The binder covers a surface of a Clostridium DUF4375 domain-containing protein made up of two exposed strand edges, with adjoining helices and loops. It pairs one of its own strands with each edge and lays side chains against the helices.

Target sequence: MKNYFMVIPNSIAVNQILSEIEQINEDTLEYGLKLSEQDVKAIVETRDQSLSSTGRVEFGGGIITKIISTFCDSPYILQSNYVEIINELIENFYYFKNETLEEISDDELIEFMKEYFDNKCQGDLDLLRYRYLDKVAHNVKYGVKDYLNVDDYMDEEVEEEW

Starting binder sequence: SIKIKVDAESDEDGTYFLVEFTDDDGKISRFRIYLESERLDLLPDENGEKPKTVGVRVWKDSDDTYELEVIFQGQSYTILVIM

Here is the predicted structure of the unmutated complex.
Amino acid sequence: MKNYFMVIPNSIAVNQILSEIEQINEDTLEYGLKLSEQDVKAIVETRDQSLSSTGRVEFGGGIITKIISTFCDSPYILQSNYVEIINELIENFYYFKNETLEEISDDELIEFMKEYFDNKCQGDLDLLRYRYLDKVAHNVKYGVKDYLNVDDYMDEEVEEEW
Amino acid sequence: SIKIKVDAESDEDGTYFLVEFTDDDGKISRFRIYLESERLDLLPDENGEKPKTVGVRVWKDSDDTYELEVIFQGQSYTILVIM
Repeated sequence: MKNYFMVIPNSIAVNQILSEIEQINEDTLEYGLKLSEQDVKAIVETRDQSLSSTGRVEFGGGIITKIISTFCDSPYILQSNYVEIINELIENFYYFKNETLEEISDDELIEFMKEYFDNKCQGDLDLLRYRYLDKVAHNVKYGVKDYLNVDDYMDEEVEEEW
Repeated sequence: SIKIKVDAESDEDGTYFLVEFTDDDGKISRFRIYLESERLDLLPDENGEKPKTVGVRVWKDSDDTYELEVIFQGQSYTILVIM
């Protein structure tokens, strides 16, 4: 297979990310959510700090767009906490991808985070991280095949660990 | 300065980009970006040591054209690949 390649200016990649997130604003405005240019820059910086730590690859809009599109319909996200919640979800995502050595797929983790954020945690990110995501990471480390099944284990573990 | 090389290749796991960074000391760091399985495979050097602190984002511009954003050793590189 024959190919050509060239190194091009980094500013081109940054502009693509900004344009993509502006398109996301068109979709999220129906939920009352909008990102400013400053918000986008902060979110991208959060992602870039984490992306290189685990030897990861992301395709297309990557994790930022997946998290935003998955979470934007949550009743616990308001314009006043939107950027803070998105940044923390990104940090938690990369932290737990690293803690589980990429054994959990991106989509599985994001879907788990959304389900539990809305339905178990009522928007409480500390609860999501320390009660549920820590258990998922524990399950993966112990070789549990059904590692996303934390409800049964959490009932028993909560009594012992609290 | 860093020298970069990219080759498009295939194996039984699919099509991948083989990316190679050569630093000023001549140390070579290599990894594969698999397009179908969307996976990064870090390759060991002669001492068995794999590249550290590598992150990649892949953007497909067209059927034959890809853009790679590679974060390597704290620096960001944008690479256009045409197959």

All structures and outcomes here are computed predictions, not laboratory measurements. Each mutant of this 83-residue minibinder is made from, and compared with, the reference: the best design so far, initially the starting sequence. Changes always refer to binder residues.

## Mutant 1

Problem: What does E67L, in strand 6, do to predicted binding?

Solution: Computed binding goes up, and E67L joins the reference. Glu67 hydrogen-bonds to target Gln16, whereas leucine lightly brushes target Ile8, Ala13 and Gln16. Binder Thr78 also gains contact with target Ala13. This partly nonpolar patch may prefer an uncharged neighbor.

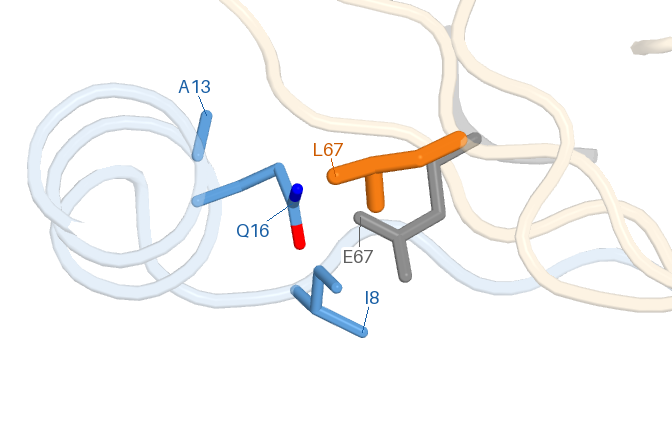
E67L is shown with the old side chain in gray, the new one in orange, and target Ile8, Ala13 and Gln16 in blue. Dashes in these pictures mark polar contacts in a single prediction; the text follows the consensus of the predictions, so the two can differ.

## Mutant 2

Problem: How does R57N, in strand 5, fare?

Solution: This mutant is a better predicted binder and becomes the reference. Arg57 forms a salt bridge with target Glu20 but sits near the positive target Arg47. Asparagine keeps a hydrogen bond to the backbone of target Gly60 and rests against target Glu58. Relief of repulsion plausibly outweighs the lost salt bridge.

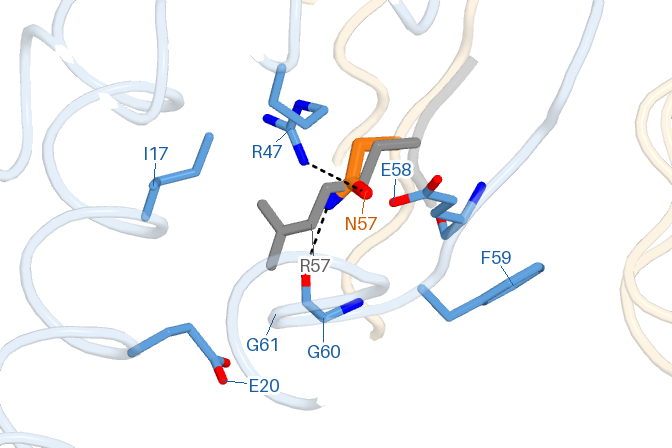
R57N is shown among target residues including Glu20, Arg47, Glu58 and Gly60.

## Mutant 3

Problem: What follows from V81R, in strand 7?

Solution: The mutant is predicted to bind far more weakly, so Val81 stays. Valine only grazes target Asn3, Tyr4 and Phe5. Arginine hydrogen-bonds to that asparagine and leans on the phenylalanine, but binder Val6 and Ala8 lose their backbone hydrogen bonds to target Asn3. Despite some new contacts elsewhere, the long, charged side chain seems to disturb strand 1.

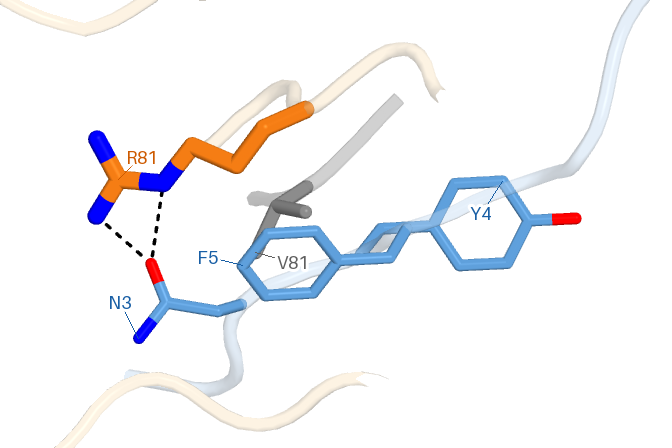
V81R appears beside target Asn3, Tyr4 and Phe5.

## Mutant 4

Problem: E38D shortens an acidic side chain in strand 4. What is the effect?

Solution: Computed binding goes down, and the reference keeps Glu38. Both side chains lie against target Phe59, so the contacts do not explain the drop.

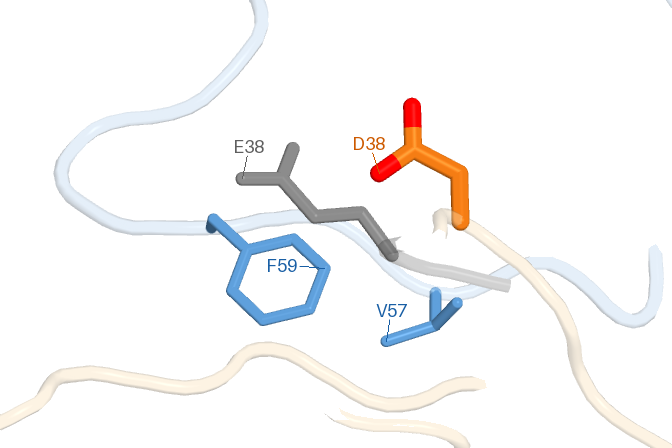
E38D is drawn with target Val57 and Phe59.

## Mutant 5

Problem: How does L67T compare with the reference?

Solution: Predicted binding is about the same, and Leu67 stays. In the reference, leucine nestles against target Ile12 and Gln16, while threonine only skims the latter. Binder Asp61 gains a hydrogen bond to target Gln16, and binder Val54 loses one to target Gly55. The earlier gain at position 67 may therefore owe more to removing glutamate than to leucine's packing.

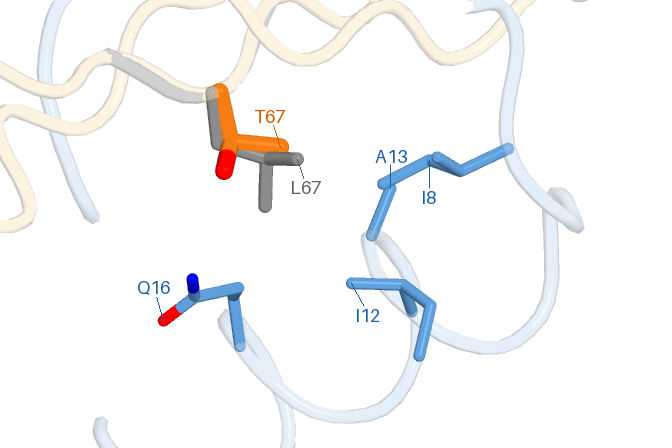
L67T is shown near target Ile8, Ile12, Ala13 and Gln16.

## Mutant 6

Problem: E38Q keeps the side chain's length and removes its charge. What happens?

Solution: The change is predicted to be harmful and is dropped. Glutamine still meets target Phe59, but binder Val54 loses its backbone hydrogen bond with target Ser52. Together with E38D, this suggests that both length and charge matter, although no charged partner is evident.

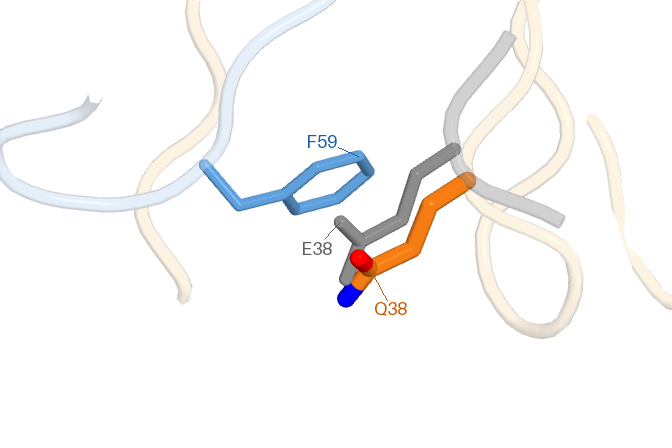
E38Q appears next to target Phe59.

## Mutant 7

Problem: What comes of L35F, in a binder loop?

Solution: This mutant is expected to be a weaker binder, so Leu35 remains. Leucine sits against target Phe59, whereas phenylalanine finds no lasting target contact. Binder Lys5 also loses touch with target Phe5, and binder Val54 loses its backbone bond with target Ser52. The larger ring may not fit where leucine does.

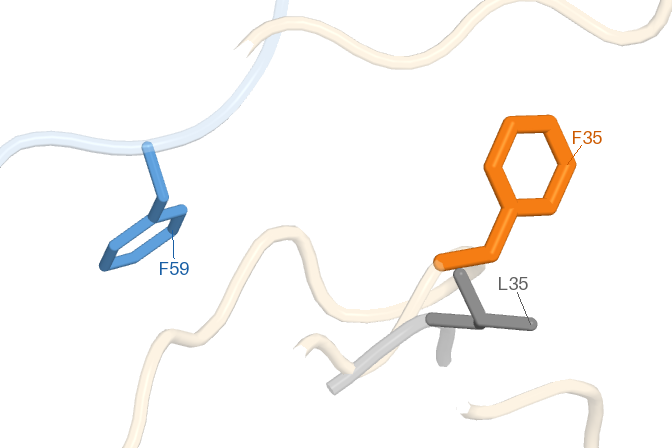
L35F is drawn with target Phe59.

## Mutant 8

Problem: W59Y exchanges aromatic side chains in strand 5. How does it fare?

Solution: The change is predicted to be harmless, though it is not kept. Tyrosine covers target Gln16, Ile17 and Gly60 as tryptophan does, so the smaller ring appears sufficient. Binder Asn57 meanwhile trades its contacts with target Glu58 and Gly60 for a hydrogen bond to target Asp48.

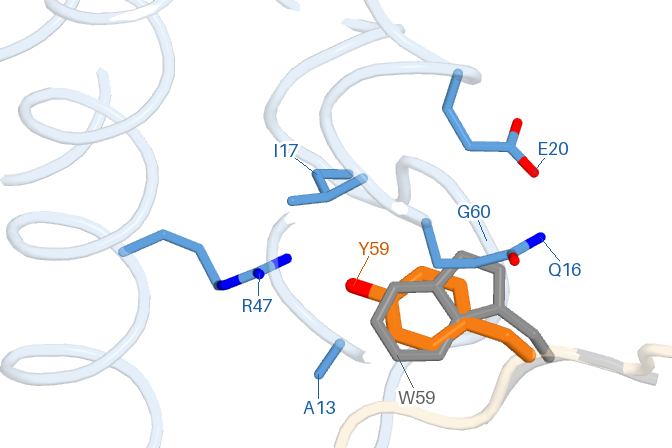
W59Y is shown among target residues including Gln16, Ile17 and Gly60.

## Mutant 9

Problem: What does V54S do in strand 5?

Solution: It gives a poorer predicted binder, and Val54 stays. Valine pairs through its backbone with target Ser52 and Gly55. Serine keeps the latter pairing but replaces the former with a side-chain hydrogen bond and close contact. Valine's preference for strand conformations may hold the backbone in a better pairing geometry.

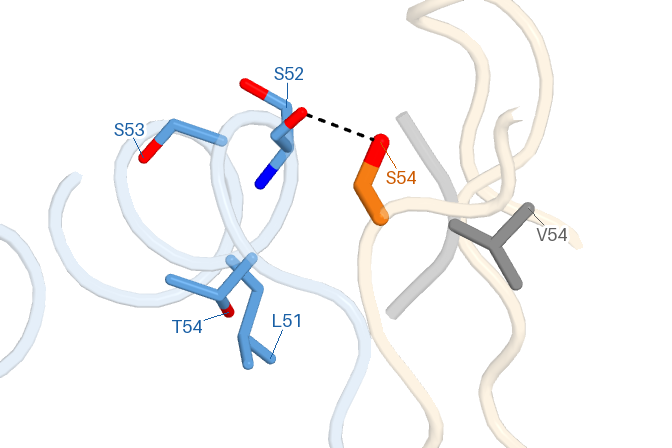
V54S appears with target Leu51, Ser52, Ser53 and Thr54.

## Mutant 10

Problem: Does L80I, in strand 7, alter predicted binding?

Solution: Computed binding holds steady, and the reference stands. Both isomers pair with the backbone of target Met6 and fit against target Met6 and Ile8, so this hydrophobic patch seems to accept either shape.

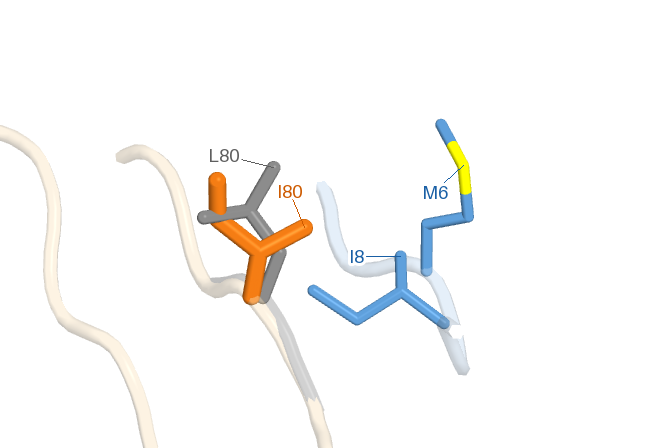
L80I is shown beside target Met6 and Ile8.

## Mutant 11

Problem: What is the effect of E69D, in strand 6?

Solution: The mutant is expected to bind about as well and is not adopted. Aspartate loses glutamate's salt bridge to target Arg47, while still touching target Ala13 and lying near the negative target Asp48. That bridge apparently adds little.

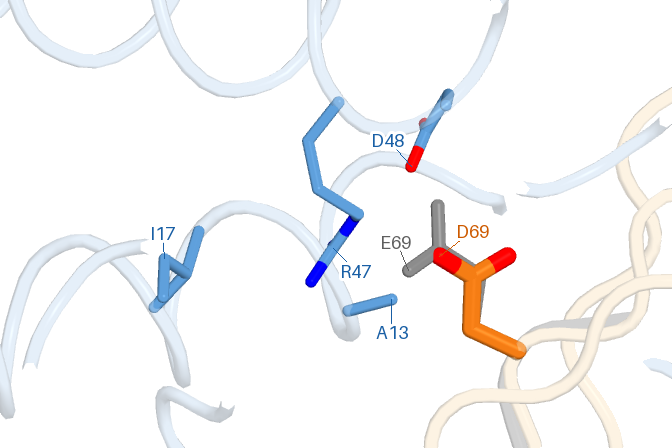
E69D is drawn with target Ala13, Ile17, Arg47 and Asp48.

## Mutant 12

Problem: D7R reverses a charge in strand 1. What follows?

Solution: Predicted binding hardly moves, and Asp7 stays. Either residue makes only glancing contact with target Asn3, which may explain the tolerance. Binder Thr15 gains contact with target Met1 as binder Lys5 loses contact with target Phe5.

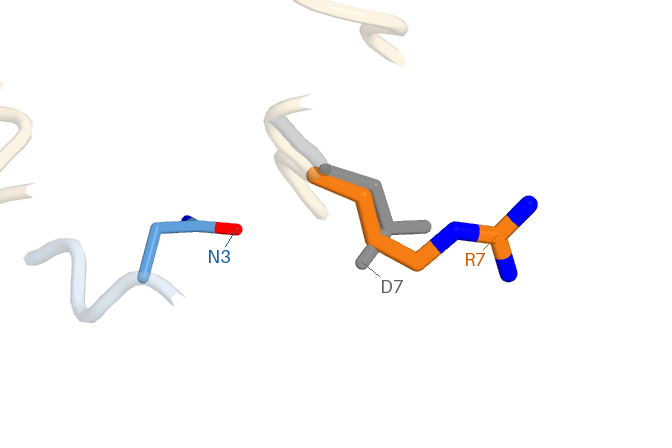
D7R appears near target Asn3.

## Mutant 13

Problem: How does E69Y compare with the reference?

Solution: It is predicted to bind more tightly and becomes the reference. Tyrosine keeps the contact with target Ala13, gives up the salt bridge to target Arg47, and hydrogen-bonds to target Asp48. Among nearby shifts, binder Leu67 also settles against target Ala13. Replacing a like charge with a hydrogen-bond donor probably helps, something aspartate cannot offer.

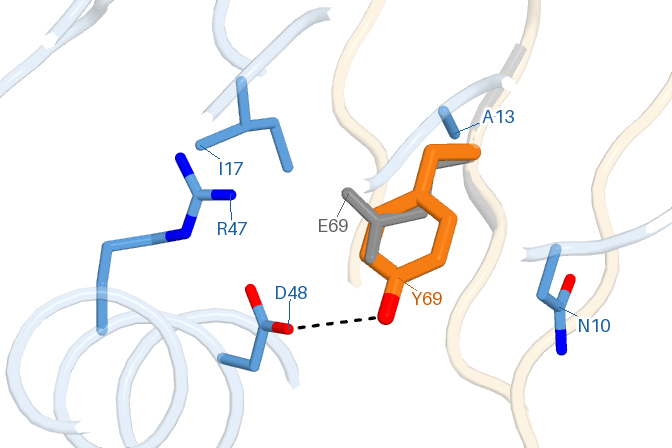
E69Y is shown among target residues including Ala13, Arg47 and Asp48.

## Mutant 14

Problem: T53G removes a loop side chain. What happens?

Solution: Computed binding is essentially unchanged, and Thr53 remains. Both residues scarcely reach target Ser52, so there seems little to lose. Elsewhere, binder Ser76 gains a hydrogen bond to target Asn10.

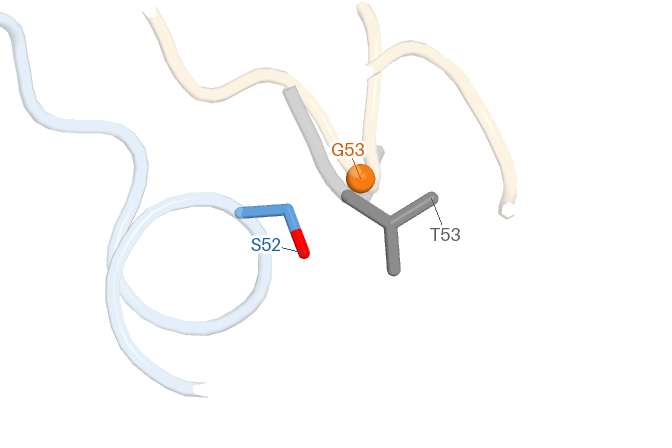
T53G is drawn beside target Ser52.

## Mutant 15

Problem: What comes of Y34F, which removes a hydroxyl in strand 3?

Solution: The change is predicted to be neutral and is not carried forward. Either ring has only marginal contact with target Phe59, and the hydroxyl has no evident target partner.

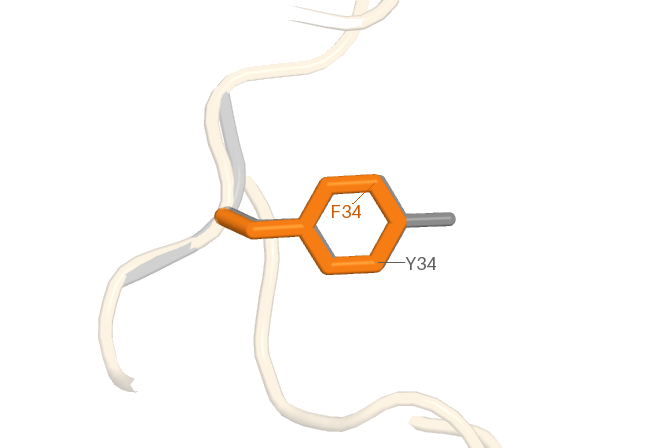
Y34F is shown with no target residue close enough to be drawn.

## Mutant 16

Problem: How does I82K, in strand 7, fare?

Solution: It is a comparable predicted binder, and Ile82 stays. Both residues pair with target Tyr4 through the backbone, which probably makes the side chain secondary. Binder Leu80 loses its packing against target Met6 without apparent cost.

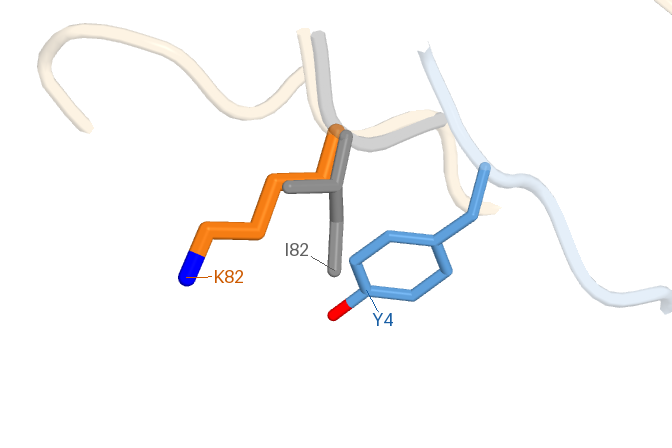
I82K appears next to target Tyr4.

## Mutant 17

Problem: What does M83R do at the binder's C terminus?

Solution: Computed binding stays level, and Met83 is retained. Methionine lies against target Met1, whereas arginine just brushes target Lys2 and Asn3. Binder Ala8 also loses contact with target Met1, suggesting that packing at this tip contributes little.

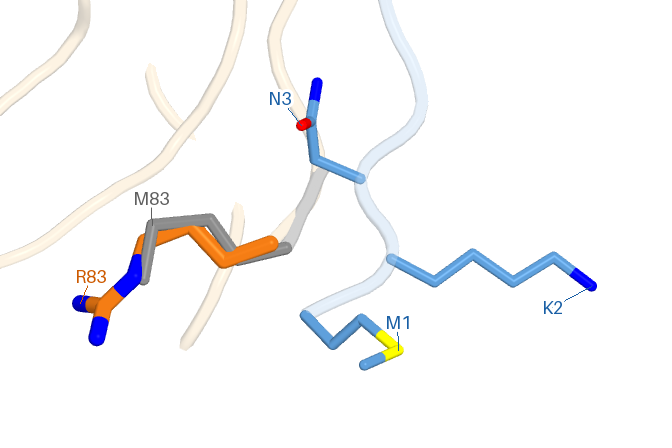
M83R is drawn with target Met1, Lys2 and Asn3.

## The best design and what the target favors

Mutant 13, carrying R57N/E67L/E69Y, is the best design overall and a far better predicted binder than the start.

Final sequence: SIKIKVDAESDEDGTYFLVEFTDDDGKISRFRIYLESERLDLLPDENGEKPKTVGVNVWKDSDDTYLLYVIFQGQSYTILVIM

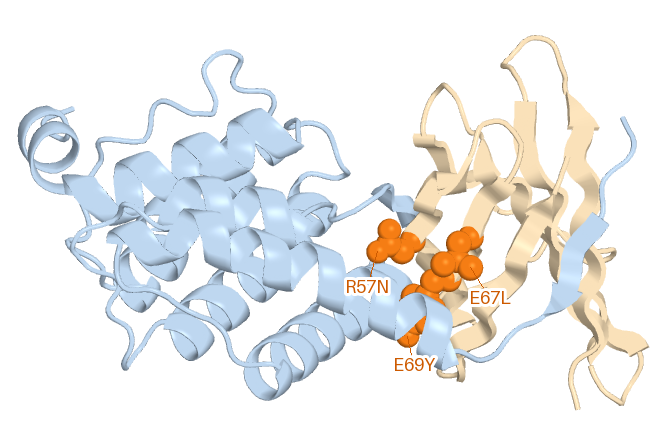
The whole final complex shows the target in pale blue and the binder in pale orange, with side chains that differ from the start as orange spheres.

The modelled interface rests on backbone pairing along both strand edges. Binder Val54, Val56 and Val58 pair with the target stretch from Ser52 to Gly60, while binder Thr78, Leu80 and Ile82 pair with target Ile8, Met6 and Tyr4. Along these strands, the predictions favor valine over serine at binder position 54 and, strongly, valine over arginine at 81. Beside target Phe59, they favor binder Leu35 over phenylalanine and Glu38 over aspartate or glutamine.

Facing the target helices, the predictions favor uncharged binder side chains: asparagine at 57, leucine or threonine at 67, and a hydrogen-bonding tyrosine at 69, with either tryptophan or tyrosine serving at 59. Binder positions 7, 34, 53, 80, 82 and 83 tolerate the one alternative tried at each. Overall, the predictions favor preserving the strand pairing while avoiding positive charge beside target Arg47 and negative charge beside target Asp48.